Designing a minibinder for a PadR-family transcription regulator

The target is Transcription regulator PadR N-terminal domain-containing protein.

Target sequence: MSVSHTLLALLEPGPRHGYDLKRAYDEQFGQDRPLAYGQVYSTLSRLLRNGMVEVAGVESGDGPERKRYTITDSGVTDVETWLGTPESPEPYLQNTLYTKVVLALLSGRSANAVLDAQRSEHLKVMRELTKRKINGDLADQLICDHALFHLEADLRWLELTAARLDELAKVVR

Starting binder: MKELIEALEKLAESFNDEEFKEILQNFLEKFKEENGDSDNPDDLINALNKLAEKIDPKFPEQIGSVFMFIMDYLQ

Computed backbone of the complex, before any changes:
Amino acid sequence: MSVSHTLLALLEPGPRHGYDLKRAYDEQFGQDRPLAYGQVYSTLSRLLRNGMVEVAGVESGDGPERKRYTITDSGVTDVETWLGTPESPEPYLQNTLYTKVVLALLSGRSANAVLDAQRSEHLKVMRELTKRKINGDLADQLICDHALFHLEADLRWLELTAARLDELAKVVR
Amino acid sequence: MKELIEALEKLAESFNDEEFKEILQNFLEKFKEENGDSDNPDDLINALNKLAEKIDPKFPEQIGSVFMFIMDYLQ
């Protein structure tokens, strides 16, 4: 899961203090494993350096100034590119795919487009594995079948999720 | 590391909330006792993460300011 893109996307509704951003993350994605404070601020520091985030306002507070962070146009483009780029079919893919679907729904982008792009990438890899399987010995066949079964499970999940997007949108708001 | 700790000690004095100021000063003193030979900023960040979790939800803005000060210092 990309903490960087997730925090960036959570800034799209408007400027936030870092703690408010942590809370938003934890509400959607951190119920079992809250995002560490240091990770929030190290990520914000990097996003500022890269021009993906900027300081929108400074408020008086106790001690150092309280900064509100906002996403830049470059940051919005980066989030859009990330959402539209399918992930390599690897273990733990579901965490990233679920995150992308939720963030698309929350931002008013097409979650169907995210799922469709991912399905196409899965099918591409499955075609490559099928070619290797057909031309391979028993060891190749077993290795390819193991991978193909996992990709089939991912496809079933993608189809289920696509069919239930309206329901999901109601619970993530 | 010694310079970062000294900067944080000065920062601690800028806080108006006496409870948070004491918490941070005690943290820095304890960190120096337990990690005085450390040159790795990750030791400080990890220790501060534990403090933040312990005092949560108190002082969210103050603890965030300390983290951001550290990140700015290291960059």
């Amino acid at each position: 899961m990309s903490v960087s893109h997730t925090l960036l996307a959570l800034l799209e509704p408007g400027p936030r203090h870092g703690y408010d951003l942590k809370r938003a993350y934890d509400e959607q994605f951190g119920q079992d494993r809250p995002l560490a404070y240091g990770q929030v601020y190290s990520t914000l520091s990097r996003l500022l350096r890269n021009g993906m985030v900027e300081v929108a306002g400074v408020e008086s507070g106790d001690g150092p100034e309280r900064k509100r962070y906002t996403i830049t146009d470059s940051g919005v483009t980066d989030v859009e590119t990330w959402l539209g780029t399918p992930e390599s079919p690897e273990p733990y893919l579901q965490n990233t795919l679920y995150t992308k679907v939720v963030l698309a729904l929350l931002s008013g982008r097409s979650a169907n487009a995210v799922l469709d792009a991912q399905r196409s990438e899965h099918l591409k890899v499955m075609r490559e594995l099928t070619k290797r399987k057909i031309n391979g010995d028993l060891a190749d066949q077993l290795i390819c079948d193991h991978a193909l079964f996992h990709l089939e499970a991912d496809l079933r999940w993608l189809e289920l999720t696509a069919a239930r997007l309206d329901e999901l949108a109601k619970v993530v708001r | 590391m010694k310079e970062l700790i000294e900067a944080l000690e000065k920062l601690a004095e800028s806080f108006n909330d006496e409870e948070f100021k004491e918490i941070l000063q005690n943290f820095l003193e304890k960190f120096k006792e337990e990690n005085g030979d450390s040159d790795n900023p990750d030791d400080l960040i990890n220790a501060l993460n534990k403090l933040a979790e312990k005092i949560d939800p108190k002082f969210p803005e103050q603890i965030g300011s300390v983290f951001m000060f550290i990140m700015d210092y290291l960059q």

All structures and changes in binding here come from prediction, not measurement.

1. With the binder's Asp56 to Gly and Met71 to Asn, predicted binding improves. Gly56, in helix 3, gives up the aspartate's hydrogen bonds to the target's Tyr19 and Tyr37. In helix 4, Met71 lies against the target's Gly38, Tyr41 and Ser42, whereas Asn71 hydrogen-bonds to the Tyr41 backbone and touches Ser42 and Ser45. Either substitution could be responsible, and both enter the baseline, the best design so far.

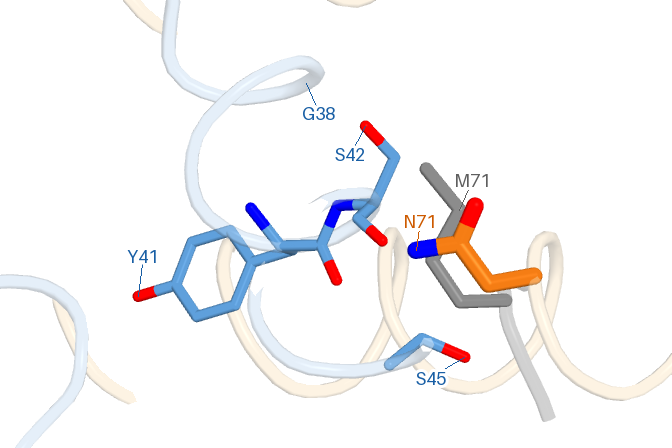
Met71 to Asn near the target's Gly38, Tyr41, Ser42 and Ser45, with the old side chain gray, the new one orange and target residues blue. Each close-up shows one of several predicted models, with close polar atoms joined by dashes; the text follows the consensus of the predictions, so the two can differ.

2. The computed verdict on Glu61 to Ser is essentially unchanged binding. Both side chains rest against the target's Arg66 from helix 4, suggesting that an acid is not required here. The baseline stands.

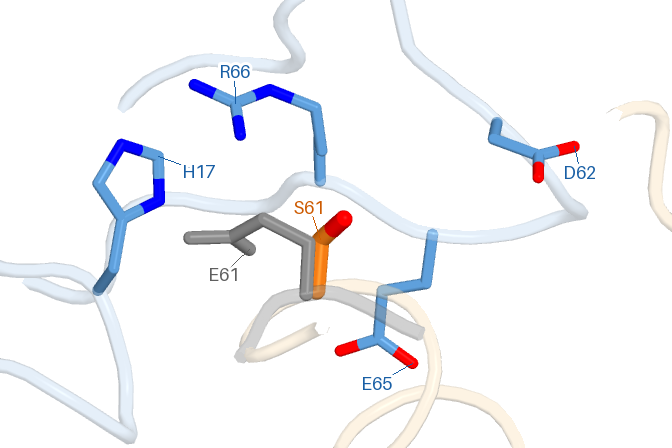
Glu61 to Ser near the target's His17, Asp62, Glu65 and Arg66.

3. Gly64 to Ala with Gln75 to Glu produces much looser predicted binding than the baseline. Ala64 presses on the target's Tyr41, which glycine only grazes, and the terminal Glu75 turns a packing contact with the target's Arg49 into a salt bridge. These apparent gains do not explain the loss, though the added methyl might crowd Tyr41. Neither is kept.

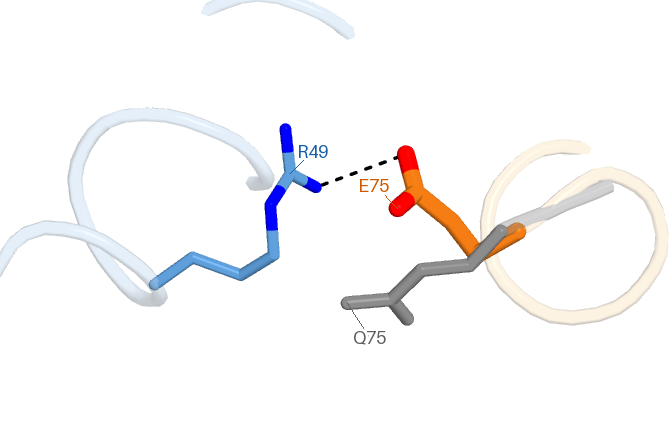
Gln75 to Glu beside the target's Arg49.

4. Phe15 to Ala, Glu53 to Arg and Gln62 to Arg render the binder less potent in the prediction. The binder's loop loses the ring that covers the target's Asp62, Gly63 and Pro64, along with its backbone hydrogen bonds to Asp62. Arg62 also drops the glutamine's hydrogen bond to that aspartate, and Arg53 hardly reaches the target's Tyr37. A weaker hold on the target loop may be the cost, and the set is discarded.

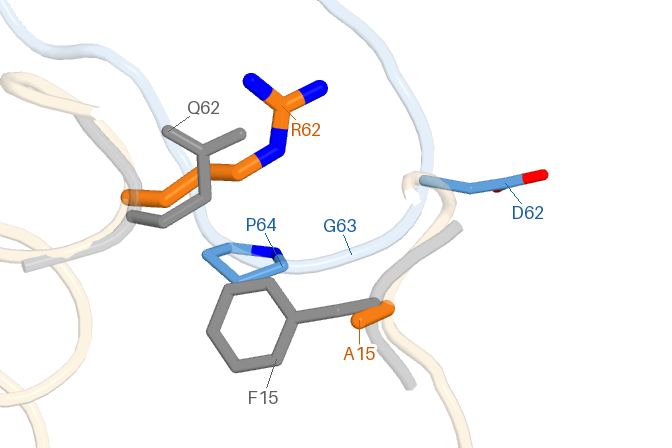
Phe15 to Ala and Gln62 to Arg near the target's Asp62, Gly63 and Pro64.

5. The predicted effect of Ile63 to Met is unfavorable. Isoleucine in helix 4 packs against the target's Tyr37, while methionine finds no lasting contact. A compact, branched side chain probably supports that ring better than a flexible one, so Ile63 stays.

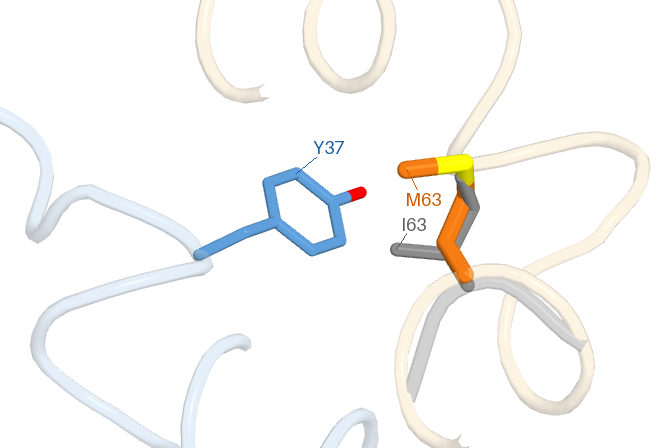
Ile63 to Met beside the target's Tyr37.

6. With Glu53 to Phe, Gly56 to Pro and Asn71 to Tyr, modelled binding worsens. Position 53 shifts from the target's Tyr37 to Ala36, and Tyr71 hydrogen-bonds to the target's Gly38 backbone instead of Tyr41's. Pro56 has no stable target contact and, lacking a backbone NH, may disturb helix 3. All are dropped.

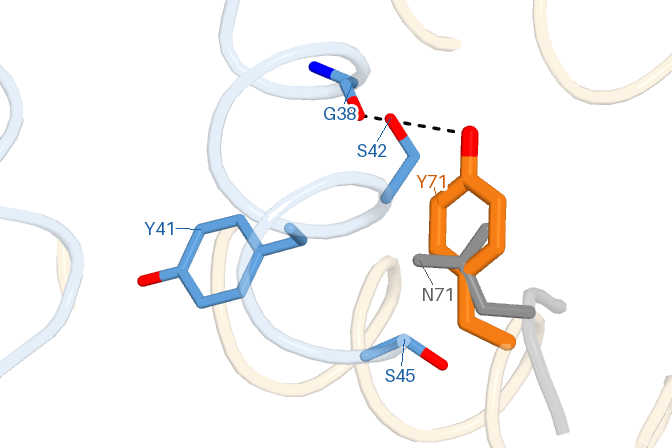
Asn71 to Tyr near the target's Gly38, Tyr41, Ser42 and Ser45.

7. The verdict on Asn71 to Phe is little change in predicted binding. The ring lies against the target's Tyr41 and Ser42, perhaps compensating for the lost backbone hydrogen bond. Aromatic bulk alone is thus an unlikely explanation for round 6. The baseline keeps Asn71.

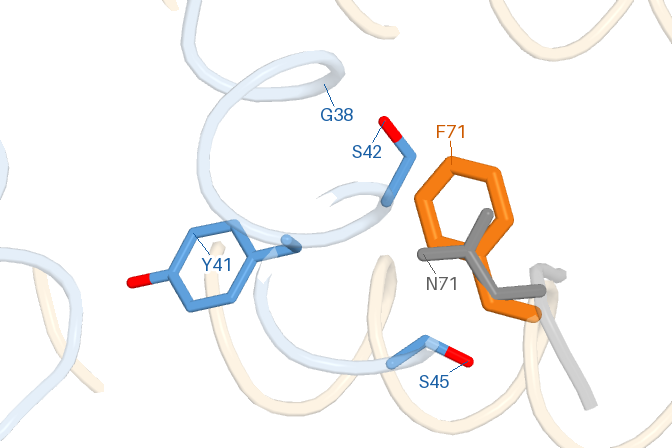
Asn71 to Phe near the target's Gly38, Tyr41, Ser42 and Ser45.

8. Glu61 to Lys with Gln75 to Asn gives far looser computed binding than the baseline. Lys61 leaves the target's Arg66 for His17 and a salt bridge with Glu59, while the shorter Asn75 still touches the target's Arg49. The binder's Phe15 and Gln62 both stop packing against the target's Asp62. Blame cannot be divided, and neither substitution is kept.

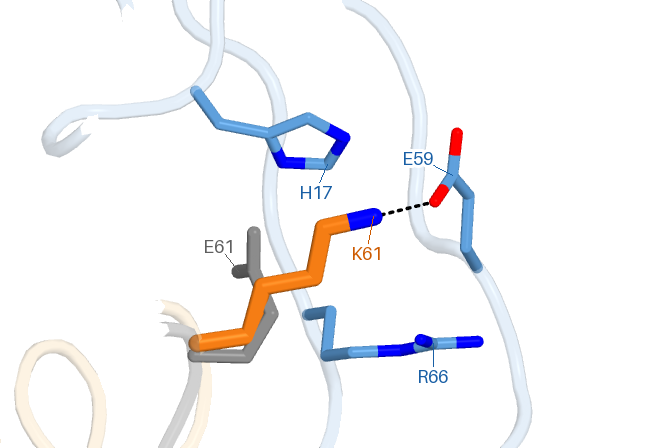
Glu61 to Lys near the target's His17, Glu59 and Arg66.

9. Asn49 to Leu, Pro57 to Val and Glu61 to Lys leave the binder far less potent, as predicted. The variant cannot be placed reliably on the target, so its contacts are unknown. Leucine cannot supply the side-chain hydrogen bond that Asn49 makes from helix 3 to the target's Gly38 backbone, and replacing Pro57 might reshape the binder. Neither idea is tested alone, and the baseline stands.

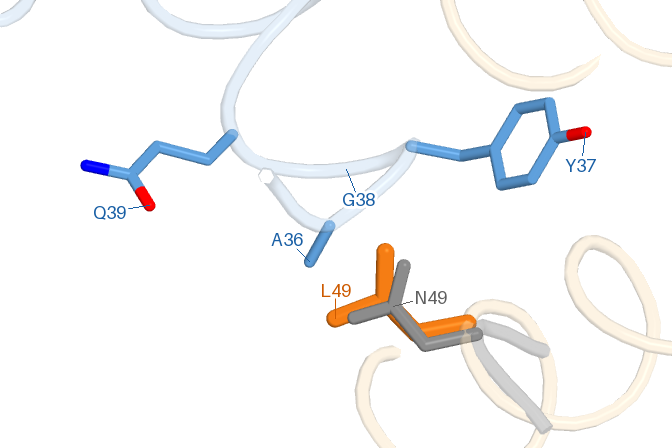
Asn49 to Leu, overlaid on the earlier design's pose, near the target's Ala36, Tyr37, Gly38 and Gln39.

10. The predicted effect of Met68 to Glu is favorable. Methionine in helix 4 packs against the target's Tyr41 and Ser45. Glutamate keeps the Tyr41 contact and hydrogen-bonds to the Lys67 backbone and to Tyr69, both in target strands, while the binder's Asp72 gains a salt bridge with Lys67. This site appears to suit a hydrogen-bond acceptor with a long stem, and Glu68 joins the baseline.

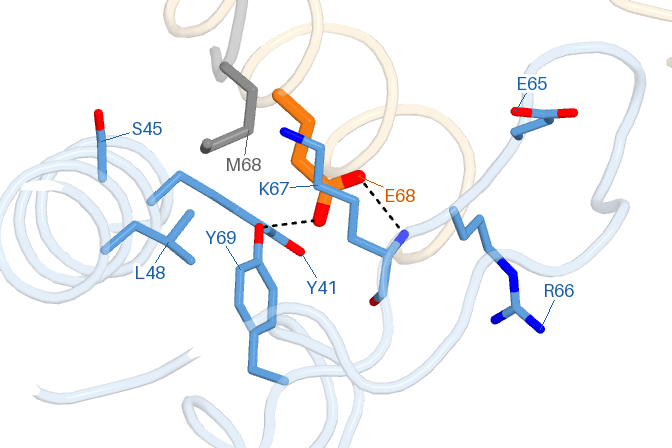
Met68 to Glu near the target's Tyr41, Ser45, Lys67 and Tyr69.

11. With Asn16 to Lys, predicted binding holds roughly steady. This loop residue hydrogen-bonds to the target's Asp62 through its backbone, which lysine does equally well. Asn16 is retained.

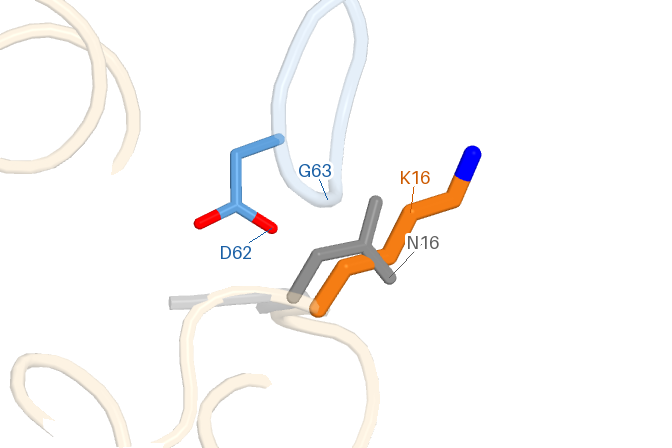
Asn16 to Lys near the target's Asp62 and Gly63.

12. The computed verdict on Glu61 to Lys is improved binding. This is surprising, since a salt bridge with the target's Arg66 gives way to neighboring positive charges. However, lysine packs against both Arg66 and the target's Tyr19, and the binder's Ser14 and Asn16 gain contacts with the target loop, which may outweigh the repulsion. Unlike in rounds 8 and 9, the substitution comes alone and on a baseline containing Glu68. It is carried forward.

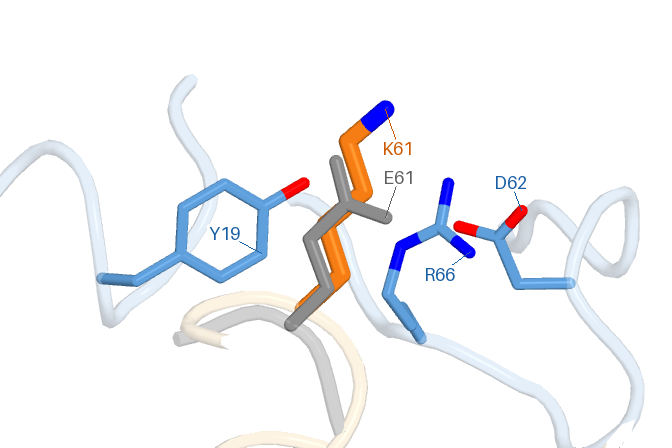
Glu61 to Lys near the target's Tyr19, Asp62 and Arg66.

13. Ser14 to Thr with Asn71 to Met produces modelled binding about equivalent to the baseline. Thr14, in helix 1, only brushes the target's Pro64, against which serine packs. Met71 trades the backbone hydrogen bond for packing on the target's Tyr41 and Ser42, again suggesting a tolerant position. Neither is adopted.

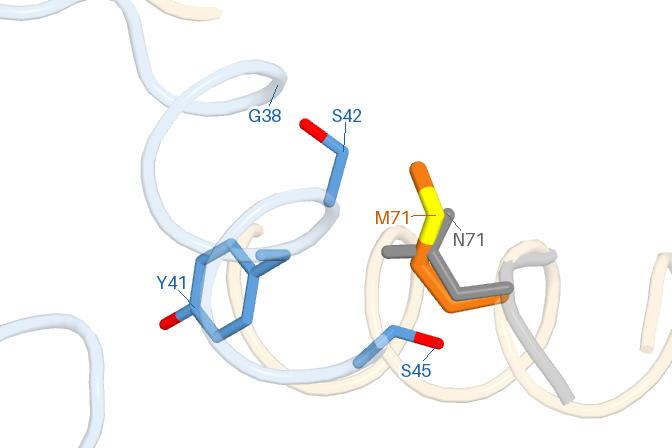
Asn71 to Met near the target's Gly38, Tyr41, Ser42 and Ser45.

14. Phe15 to Leu, Phe67 to Tyr and Glu68 to Asp render the binder much less potent in the prediction. Leu15 still meets the target's Pro64, and Tyr67, in helix 4, keeps its contacts with the target's Tyr37, Gly38 and Tyr41. Asp68 preserves glutamate's hydrogen bonds but no longer packs against the target's Tyr41 or Tyr69. Its shorter reach may matter, though no substitution is isolated, and all are discarded.

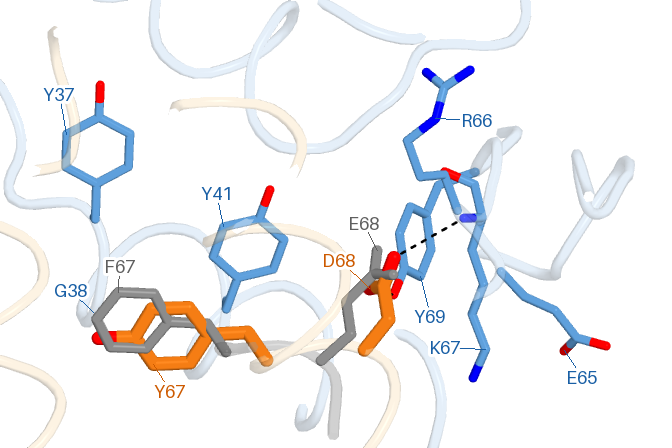
Glu68 to Asp and Phe67 to Tyr near the target's Tyr37, Gly38, Tyr41, Lys67 and Tyr69.

15. The predicted effect of Asp72 to Trp is unfavorable. Helix 4 loses its salt bridge to the target's Lys67, and tryptophan settles on no target residue in return. The charge pair seems to contribute, and Asp72 stays.

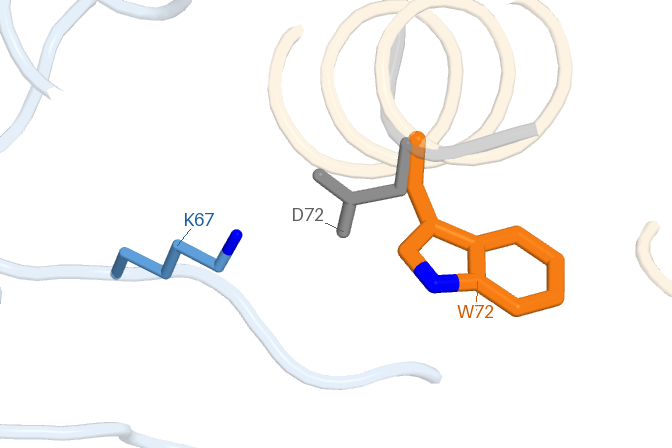
Asp72 to Trp beside the target's Lys67.

16. With Ser14 to Gln, Ala52 to Ser and Phe67 to His, computed binding improves. Gln14 and Ser52 maintain contacts with the target's Pro64 and Tyr37, respectively, while the smaller His67 touches only the target's Tyr41. In helix 3, Glu53 gains a hydrogen bond to the Tyr37 backbone as Asn49 loses its bond to Gly38. That exchange also occurs in round 14, so the contacts leave the gain unexplained. All three enter the baseline.

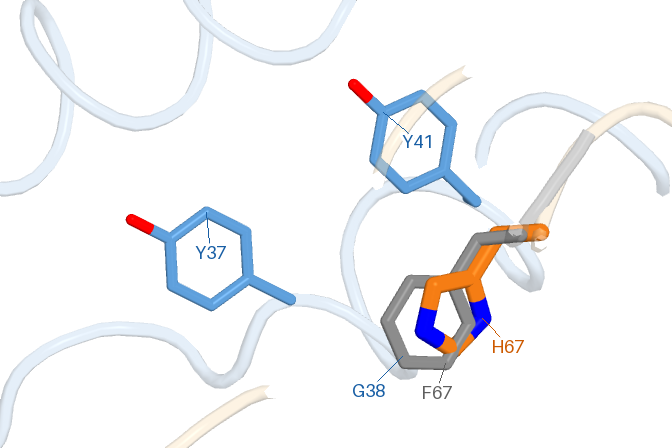
Phe67 to His near the target's Tyr37, Gly38 and Tyr41.

17. The verdict on Phe15 to Gln, Lys61 to Met and His67 to Leu is reduced predicted binding. Met61 keeps lysine's packing without the charge, and Leu67 reaches the target's Tyr37 as well as Tyr41. However, Gln15 and its neighbor Gln14 both lose the target's Pro64, a plausible cause of the decline. The baseline stands.

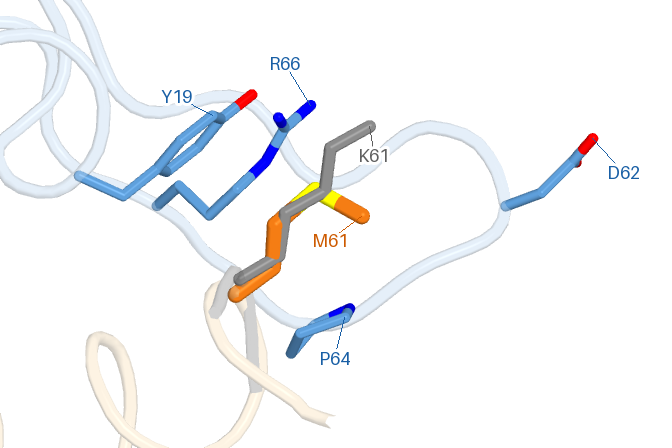
Lys61 to Met near the target's Tyr19, Asp62, Pro64 and Arg66.

The best design is that of round 16, with a confidently modelled interface and far better predicted binding than the start. It carries Ser14 to Gln, Ala52 to Ser, Asp56 to Gly, Glu61 to Lys, Phe67 to His, Met68 to Glu and Met71 to Asn.

Final binder: MKELIEALEKLAEQFNDEEFKEILQNFLEKFKEENGDSDNPDDLINALNKLSEKIGPKFPKQIGSVHEFINDYLQ

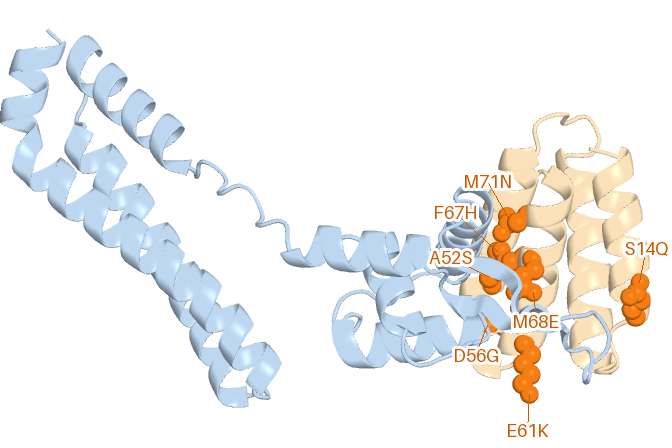
The final complex, with the target pale blue, the binder pale orange and side chains that differ from the start as orange spheres.

For this target, the predictions favor an interface carried largely by the binder's helix 4. Single substitutions give the firmest guidance: branched Ile63 against the target's Tyr37, Glu68 reaching the target's Tyr41, Lys67 and Tyr69, and acidic Asp72 paired with that lysine. With Glu68 present, they also favor Lys61 along the target's Tyr19 and Arg66, despite the like charge. Position 71 accepts polar or hydrophobic side chains, and position 16 appears to work mainly through its backbone.

Grouped substitutions give weaker support to aromatic Phe15 on the target's Pro64, small residues at 52 and 56 beside the target's Tyr37, and His67 against the target's Tyr41. The predictions discourage Met63 and Trp72 and, less certainly, shortening Glu68, placing proline at 56, or replacing Phe15, Gly64 or Gln75.